Nanobody design against an Arcobacter YdhG-like protein

The nanobody covers a helical stretch near the C-terminal end of its target, a YdhG-like domain-containing protein from an unclassified Arcobacter, along with neighbouring loops and the edge of a strand. This surface mixes nonpolar and amide side chains with many acidic ones. All structures and binding effects described here come from computation, and none has been measured in a laboratory.

Target sequence: MQYDIDINGPYKELFLYVRELLISFEDMSEKRTSHITSFHCEGSGICYIKTHDTGLTIAMFKGAYLKDEHTLFSGLGKTIRHMYMANKKDIKKDILLEYFQNAIVYNIEKEEKKLMAKLYKKNKVSY

Starting nanobody: QVQLVESGGGLVQAGGSLRLSCAASRRGRYLYVMAWFRQAPGKEREFVAKIEKFTGSTTYGDSVKGRFTISRDNAEYLVYLQMDSLKPEDTAVYYCAADYYKPKNVSESAYSYWGQGTQVTVSS

Residues are numbered sequentially along each chain, without an antibody numbering scheme. In the starting model, CDR1 arginines R26, R27 and R29 form salt bridges with an acidic patch made of target E26, D27 and E42, and framework Y77 hydrogen bonds to E26. Binder Y30 and Y32 in CDR1, and K53, F54 and T55 in CDR2, lie against the target around E98 and Q101. In CDR3, Y100 and Y101 cover target V105. Every mutation is in the nanobody, and each mutant is compared with the parent sequence, meaning the best design up to that point.

The first mutant combines Y32A in CDR1 with Y100R in CDR3, and computed binding goes up sharply. R100 keeps the tyrosine's contact with target V105 and adds salt bridges to E109 and E112, as suits a long side chain with a charged tip. A32 gives up the ring that lay against target E98 and only grazes Q101, while binder K102 now pairs with E98. Better charge matching probably explains the gain, though the two mutations are not separated. This mutant becomes the parent sequence.

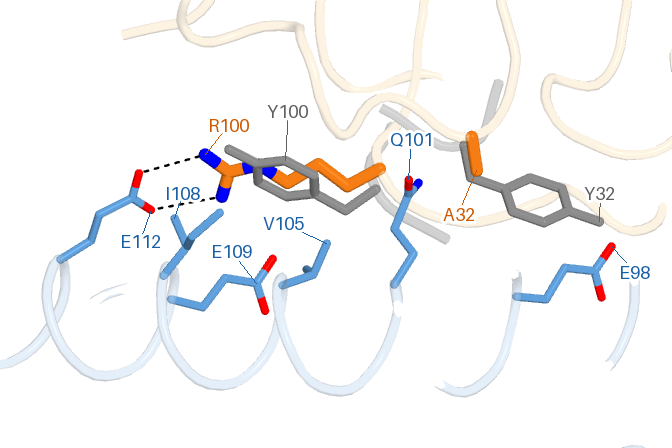
Y100R and Y32A near target E98, V105, E109 and E112, with old side chains in gray, new ones in orange and target residues in blue. These views use one predicted model apiece and draw its polar contacts as dashes; a bond that most other predictions lack is treated as absent in the text.

R29L in CDR1 with F54I in CDR2 is predicted to be highly damaging. In the parent, R29 pairs with target D27 and E42, and the F54 ring rests among F25, D94, L97, E98 and Q101. Leucine has no charge, and isoleucine lacks a broad flat face. The mutant cannot be placed reliably on the target, so its own contacts are unknown, and it is dropped.

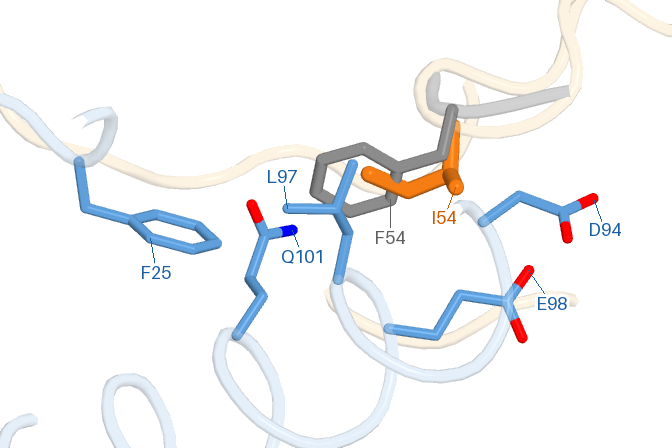
F54I, overlaid on the parent's pose, among target F25, D94, L97, E98 and Q101.

With L31F in CDR1 and Y101W in CDR3, the modelled interaction gets stronger. W101 retains the tyrosine's packing against target V105 and E109 and its hydrogen bond to E109, and the larger ring also reaches N102. Binder position 31 goes from brushing target Q101 to forming a backbone hydrogen bond with it, which may reflect a shift in the loop. Binder K102 gains a salt bridge to E69, while R100 loses the one to E109. Both mutations join the parent sequence.

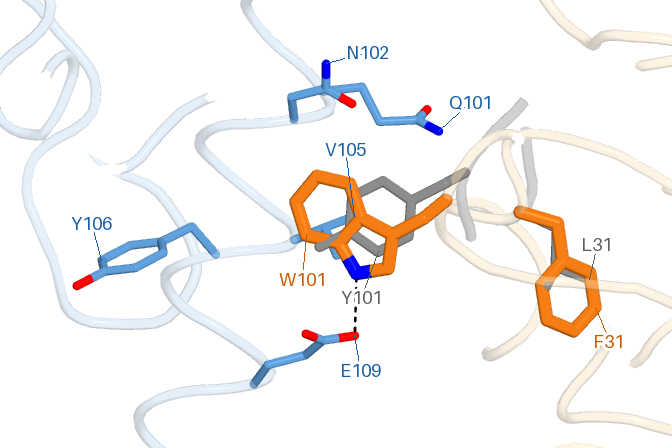
Y101W and L31F beside target Q101, N102, V105 and E109.

Computed binding falls steeply when CDR1 carries R29D and Y30F. Aspartate puts a negative charge where R29 paired with target D27 and E42, so repulsion is a likely cause. Y30F removes only the hydroxyl from a residue that lies against target Q101, I104 and I108. No dependable pose emerges to show what each mutation does, and neither is kept.

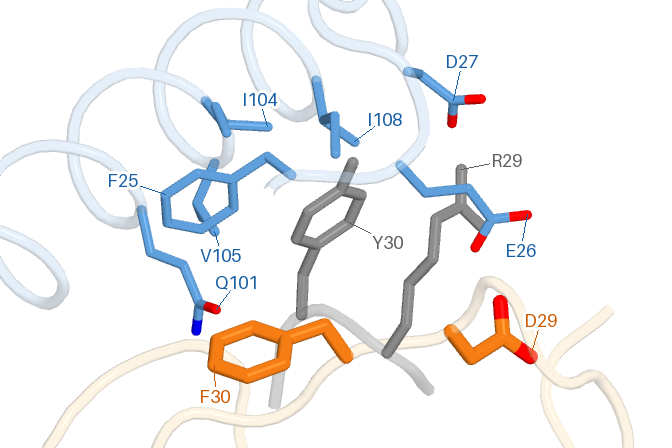
Y30F and R29D, overlaid on the parent's pose, near target E26, D27, Q101, I104 and I108.

Pairing F54S with W101R is predicted to be strongly deleterious, and the parent stays. Serine is too small to replace the ring beside target F25 and L97. Arginine could in principle pair with target E109, but it sacrifices the indole that covers N102 and V105. Losing both aromatic surfaces may be why the binder has no well-defined position.

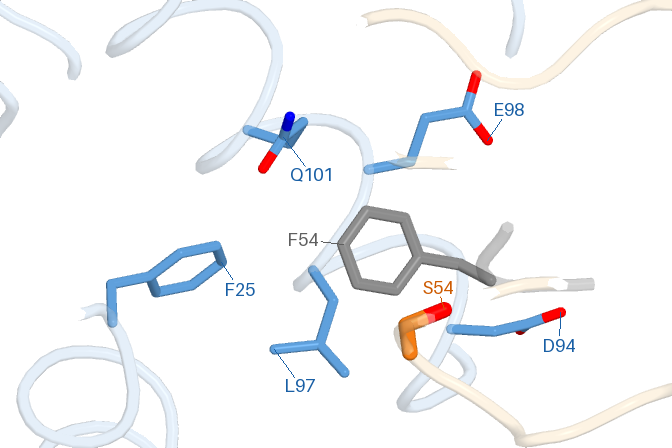
F54S among target F25, D94, L97, E98 and Q101.

For R27T in CDR1 and K104N in CDR3, the modelled interaction gets much weaker. Neither R27 in the parent nor T27 holds a stable contact with the target, and binder position 104 merely trades a glancing contact with target K67 for one with E69. The backbone hydrogen bond from binder F31 to Q101 also disappears. These contacts hardly explain so large a drop, although removing two positive charges near an acidic surface may contribute. The mutant is set aside.

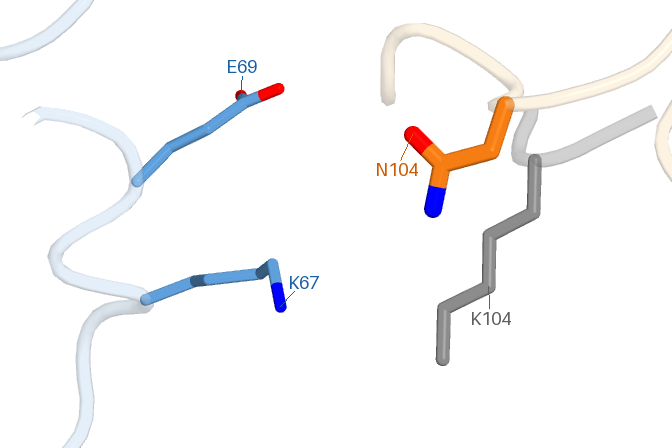
K104N near target K67 and E69.

The triple mutant Y30F, F31M and F54S sends computed binding far down. In the parent, both CDR1 positions make backbone hydrogen bonds with target Q101, and F54 lies against the same glutamine. Backbone bonds can survive a substitution, but they depend on loop shape, which may change here just as the CDR2 ring is removed. The pose is too uncertain to check this, and the parent is retained.

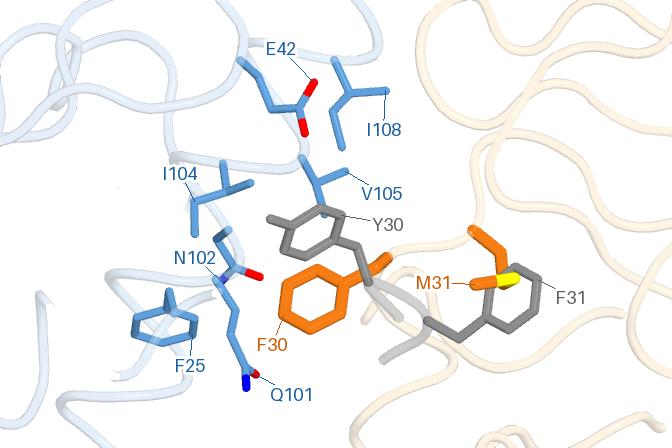
Y30F and F31M near target Q101, N102, I104, V105 and I108.

K53E and F54Y, neighbours in CDR2, are together predicted to be very damaging. K53 hydrogen bonds to target Q101, and glutamate reverses its charge in an acidic region. Tyrosine keeps the ring at binder position 54 but adds a hydroxyl that may not fit near target F25 and L97. Either could account for the lack of a trustworthy pose, and neither goes forward.

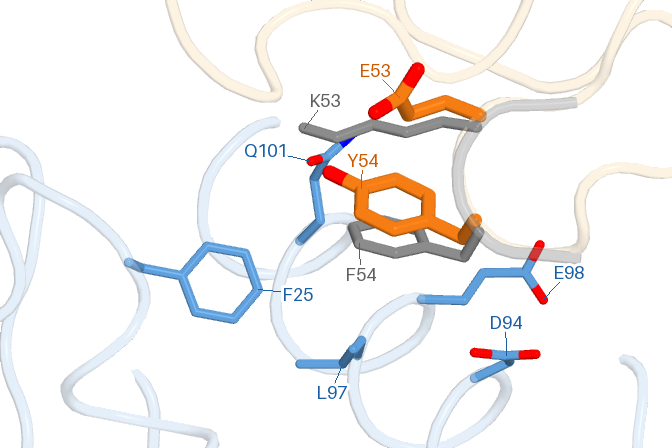
F54Y and K53E, overlaid on the parent's pose, near target F25, L97, E98 and Q101.

Combining R29Y with R100Y and W101Y, which restore the starting CDR3 tyrosines, makes the modelled interaction far weaker. Y29 lies against target F25 and E26 in place of the salt bridges to D27 and E42. The CDR3 tyrosines still cover target V105, and Y101 hydrogen bonds to E109, but the contacts with E112 and N102 are gone, as are the binder's F31 bond to Q101 and K102 bridge to E69. Binder R27 picks up E42 and I108, Y77 bonds to E26, and binder E52 moves away from the like charge of E98, evidently without making up the loss. The parent stands.

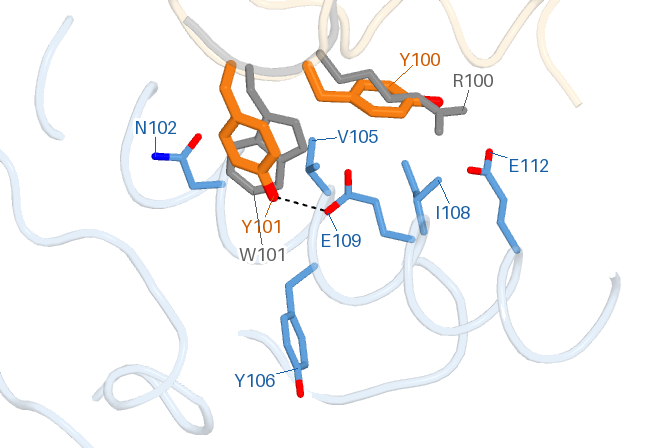
W101Y and R100Y beside target N102, V105, E109 and E112.

Y30S, F31T and K53R bring a large fall in computed binding. Two CDR1 rings become small polar groups, and serine is unlikely to cover target I104 and I108 as Y30 does. Arginine preserves the charge of K53 but alters the group that bonds to target Q101. With no credible pose, the effects cannot be told apart, and all three are discarded.

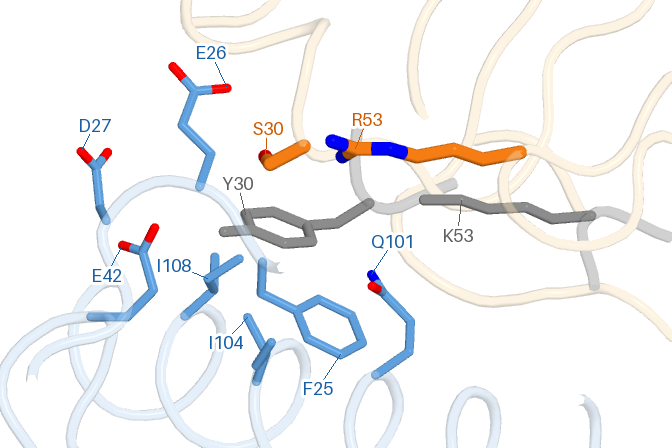
Y30S and K53R near target F25, Q101, I104 and I108.

A mutant carrying F31A and F54D is predicted to be severely deleterious and is not adopted. Alanine shrinks a residue whose backbone bonds to target Q101. Aspartate replaces a nonpolar ring with a negative charge between target D94 and E98, plausibly costing packing and adding repulsion. The model does not settle on a convincing complex.

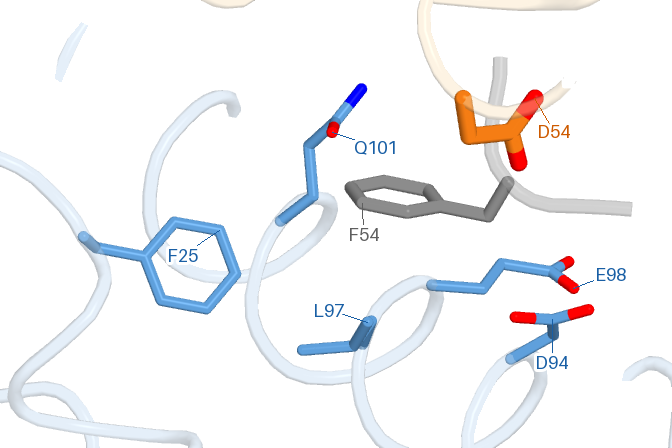
F54D among target F25, D94, L97, E98 and Q101.

When F54W accompanies W101S, the modelled interaction weakens greatly. Tryptophan may be too bulky for the site beside target F25 and L97, while serine cannot reproduce the packing of W101 across N102, V105 and E109. The placement is again unreliable, leaving the size explanation unconfirmed, and the parent is unchanged.

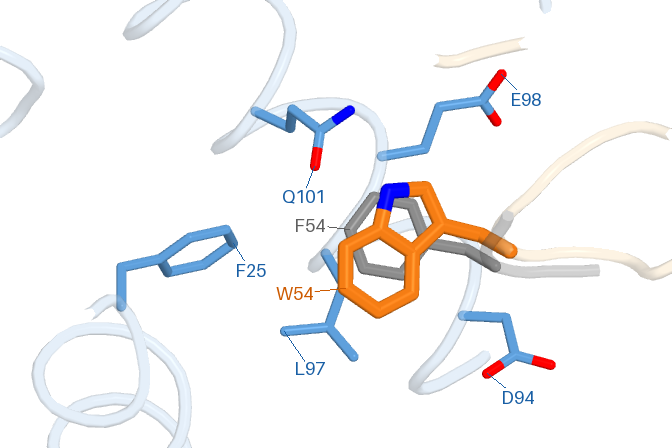
F54W among target F25, D94, L97, E98 and Q101.

R27K and R100K both preserve charge, and computed binding goes down. Binder position 27 has no lasting target contact with either residue. K100 still touches target V105 but loses the salt bridge to E112, suggesting that arginine's reach and broad charged group matter here. New links from binder R29 and Y30 to target E26 do not appear to compensate, so both arginines stay.

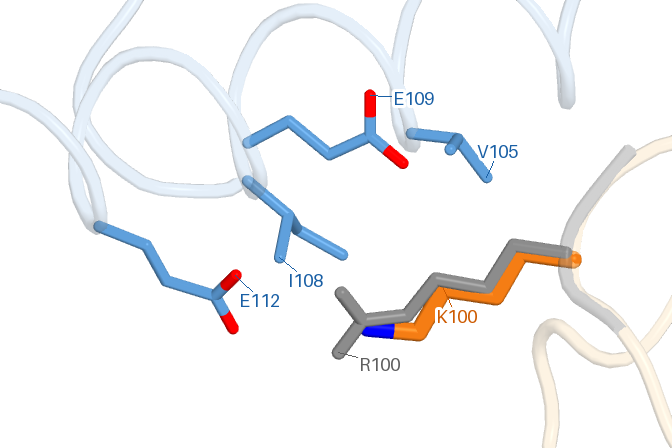
R100K near target V105, I108, E109 and E112.

R100Y and W101Y, this time with R29 intact, are predicted to be highly damaging. As before, the tyrosines keep target V105 and the hydrogen bond to E109 but lose E112 and N102, and the binder's F31 bond to Q101 and K102 bridge to E69 vanish. Binder R27, R29 and T55 gain contacts with I108, E26 and D94 respectively, and binder E52 moves away from E98. The CDR3 pair is therefore enough for a large predicted loss without R29Y, and the parent keeps R100 and W101.

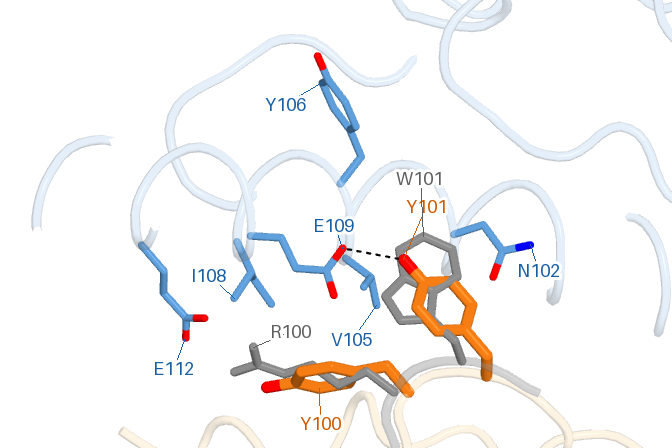
W101Y and R100Y against target N102, V105, I108, E109 and E112.

R26H in CDR1, T55I in CDR2 and V106T in CDR3 are jointly predicted to be beneficial. H26 replaces a salt bridge to target E26 with a hydrogen bond and packing against the same residue. T55 only skimmed target D94, whereas the larger I55 lightly touches H70, D94, I95 and E98. Binder position 106 has no consistent target contact before or after. A closer fit at the edges of the site may help, but no single mutation can be credited. All three enter the parent sequence.

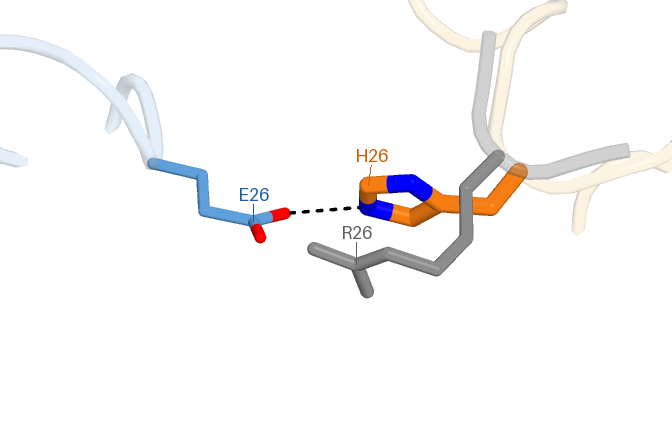
R26H beside target E26.

With Y30I and F54L, computed binding drops a long way. In this parent, Y30 hydrogen bonds to target D27 as well as contacting Q101, I104 and I108, and F54 still occupies the site beside F25 and L97. Both replacements are hydrophobic, but their branched shapes probably fit less well than flat rings, and isoleucine has no hydroxyl. The mutant has no reliable pose and is not kept.

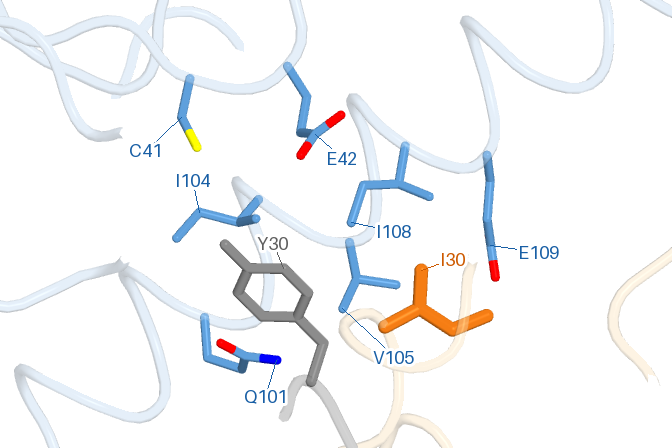
Y30I near target E42, Q101, I104, V105 and I108.

The best design overall carries R26H, L31F, Y32A, T55I, Y100R, Y101W and V106T. Its interface is modelled with confidence, and its predicted binding is far stronger than that of the starting nanobody.

Best design: QVQLVESGGGLVQAGGSLRLSCAASHRGRYFAVMAWFRQAPGKEREFVAKIEKFIGSTTYGDSVKGRFTISRDNAEYLVYLQMDSLKPEDTAVYYCAADRWKPKNTSESAYSYWGQGTQVTVSS

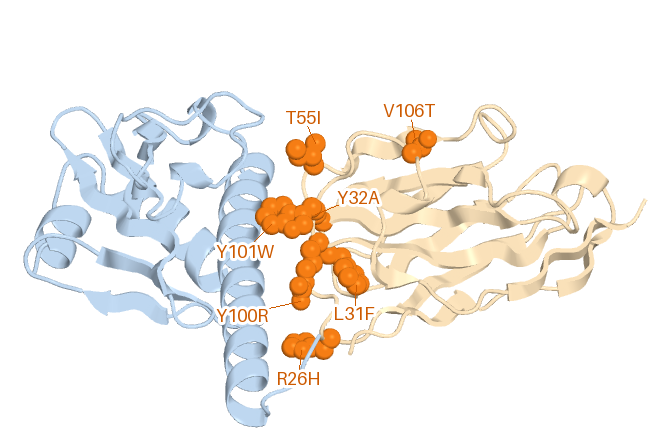
The final complex, with the target in pale blue, the binder in pale orange and side chains that differ from the start as orange spheres.

On this target, the predictions favor aromatic packing along the helical surface, flanked by positive charges. At the centre, binder Y30 and F31 make backbone hydrogen bonds with target Q101, and K53 also bonds to it. Tyrosine at binder position 30 covers target I104 and I108, and phenylalanine at 54 fits beside F25 and L97. Every mutant altering Y30 or F54 loses its defined pose, so both are best preserved, although each was only ever changed alongside other mutations.

In CDR3, the predictions favor arginine at 100 to span target V105 and E112, tryptophan at 101 to cover N102, V105 and E109, and K102 to pair with E69 and E98. At the CDR1 edge, they favor keeping R29 opposite target D27 and accommodate histidine at 26. They argue against shrinking the interface rings, stripping several positive charges, or introducing acidic residues at binder positions 29, 53 and 54. Binder E52 remains close to the like charge of target E98, and whether replacing it would help is untested.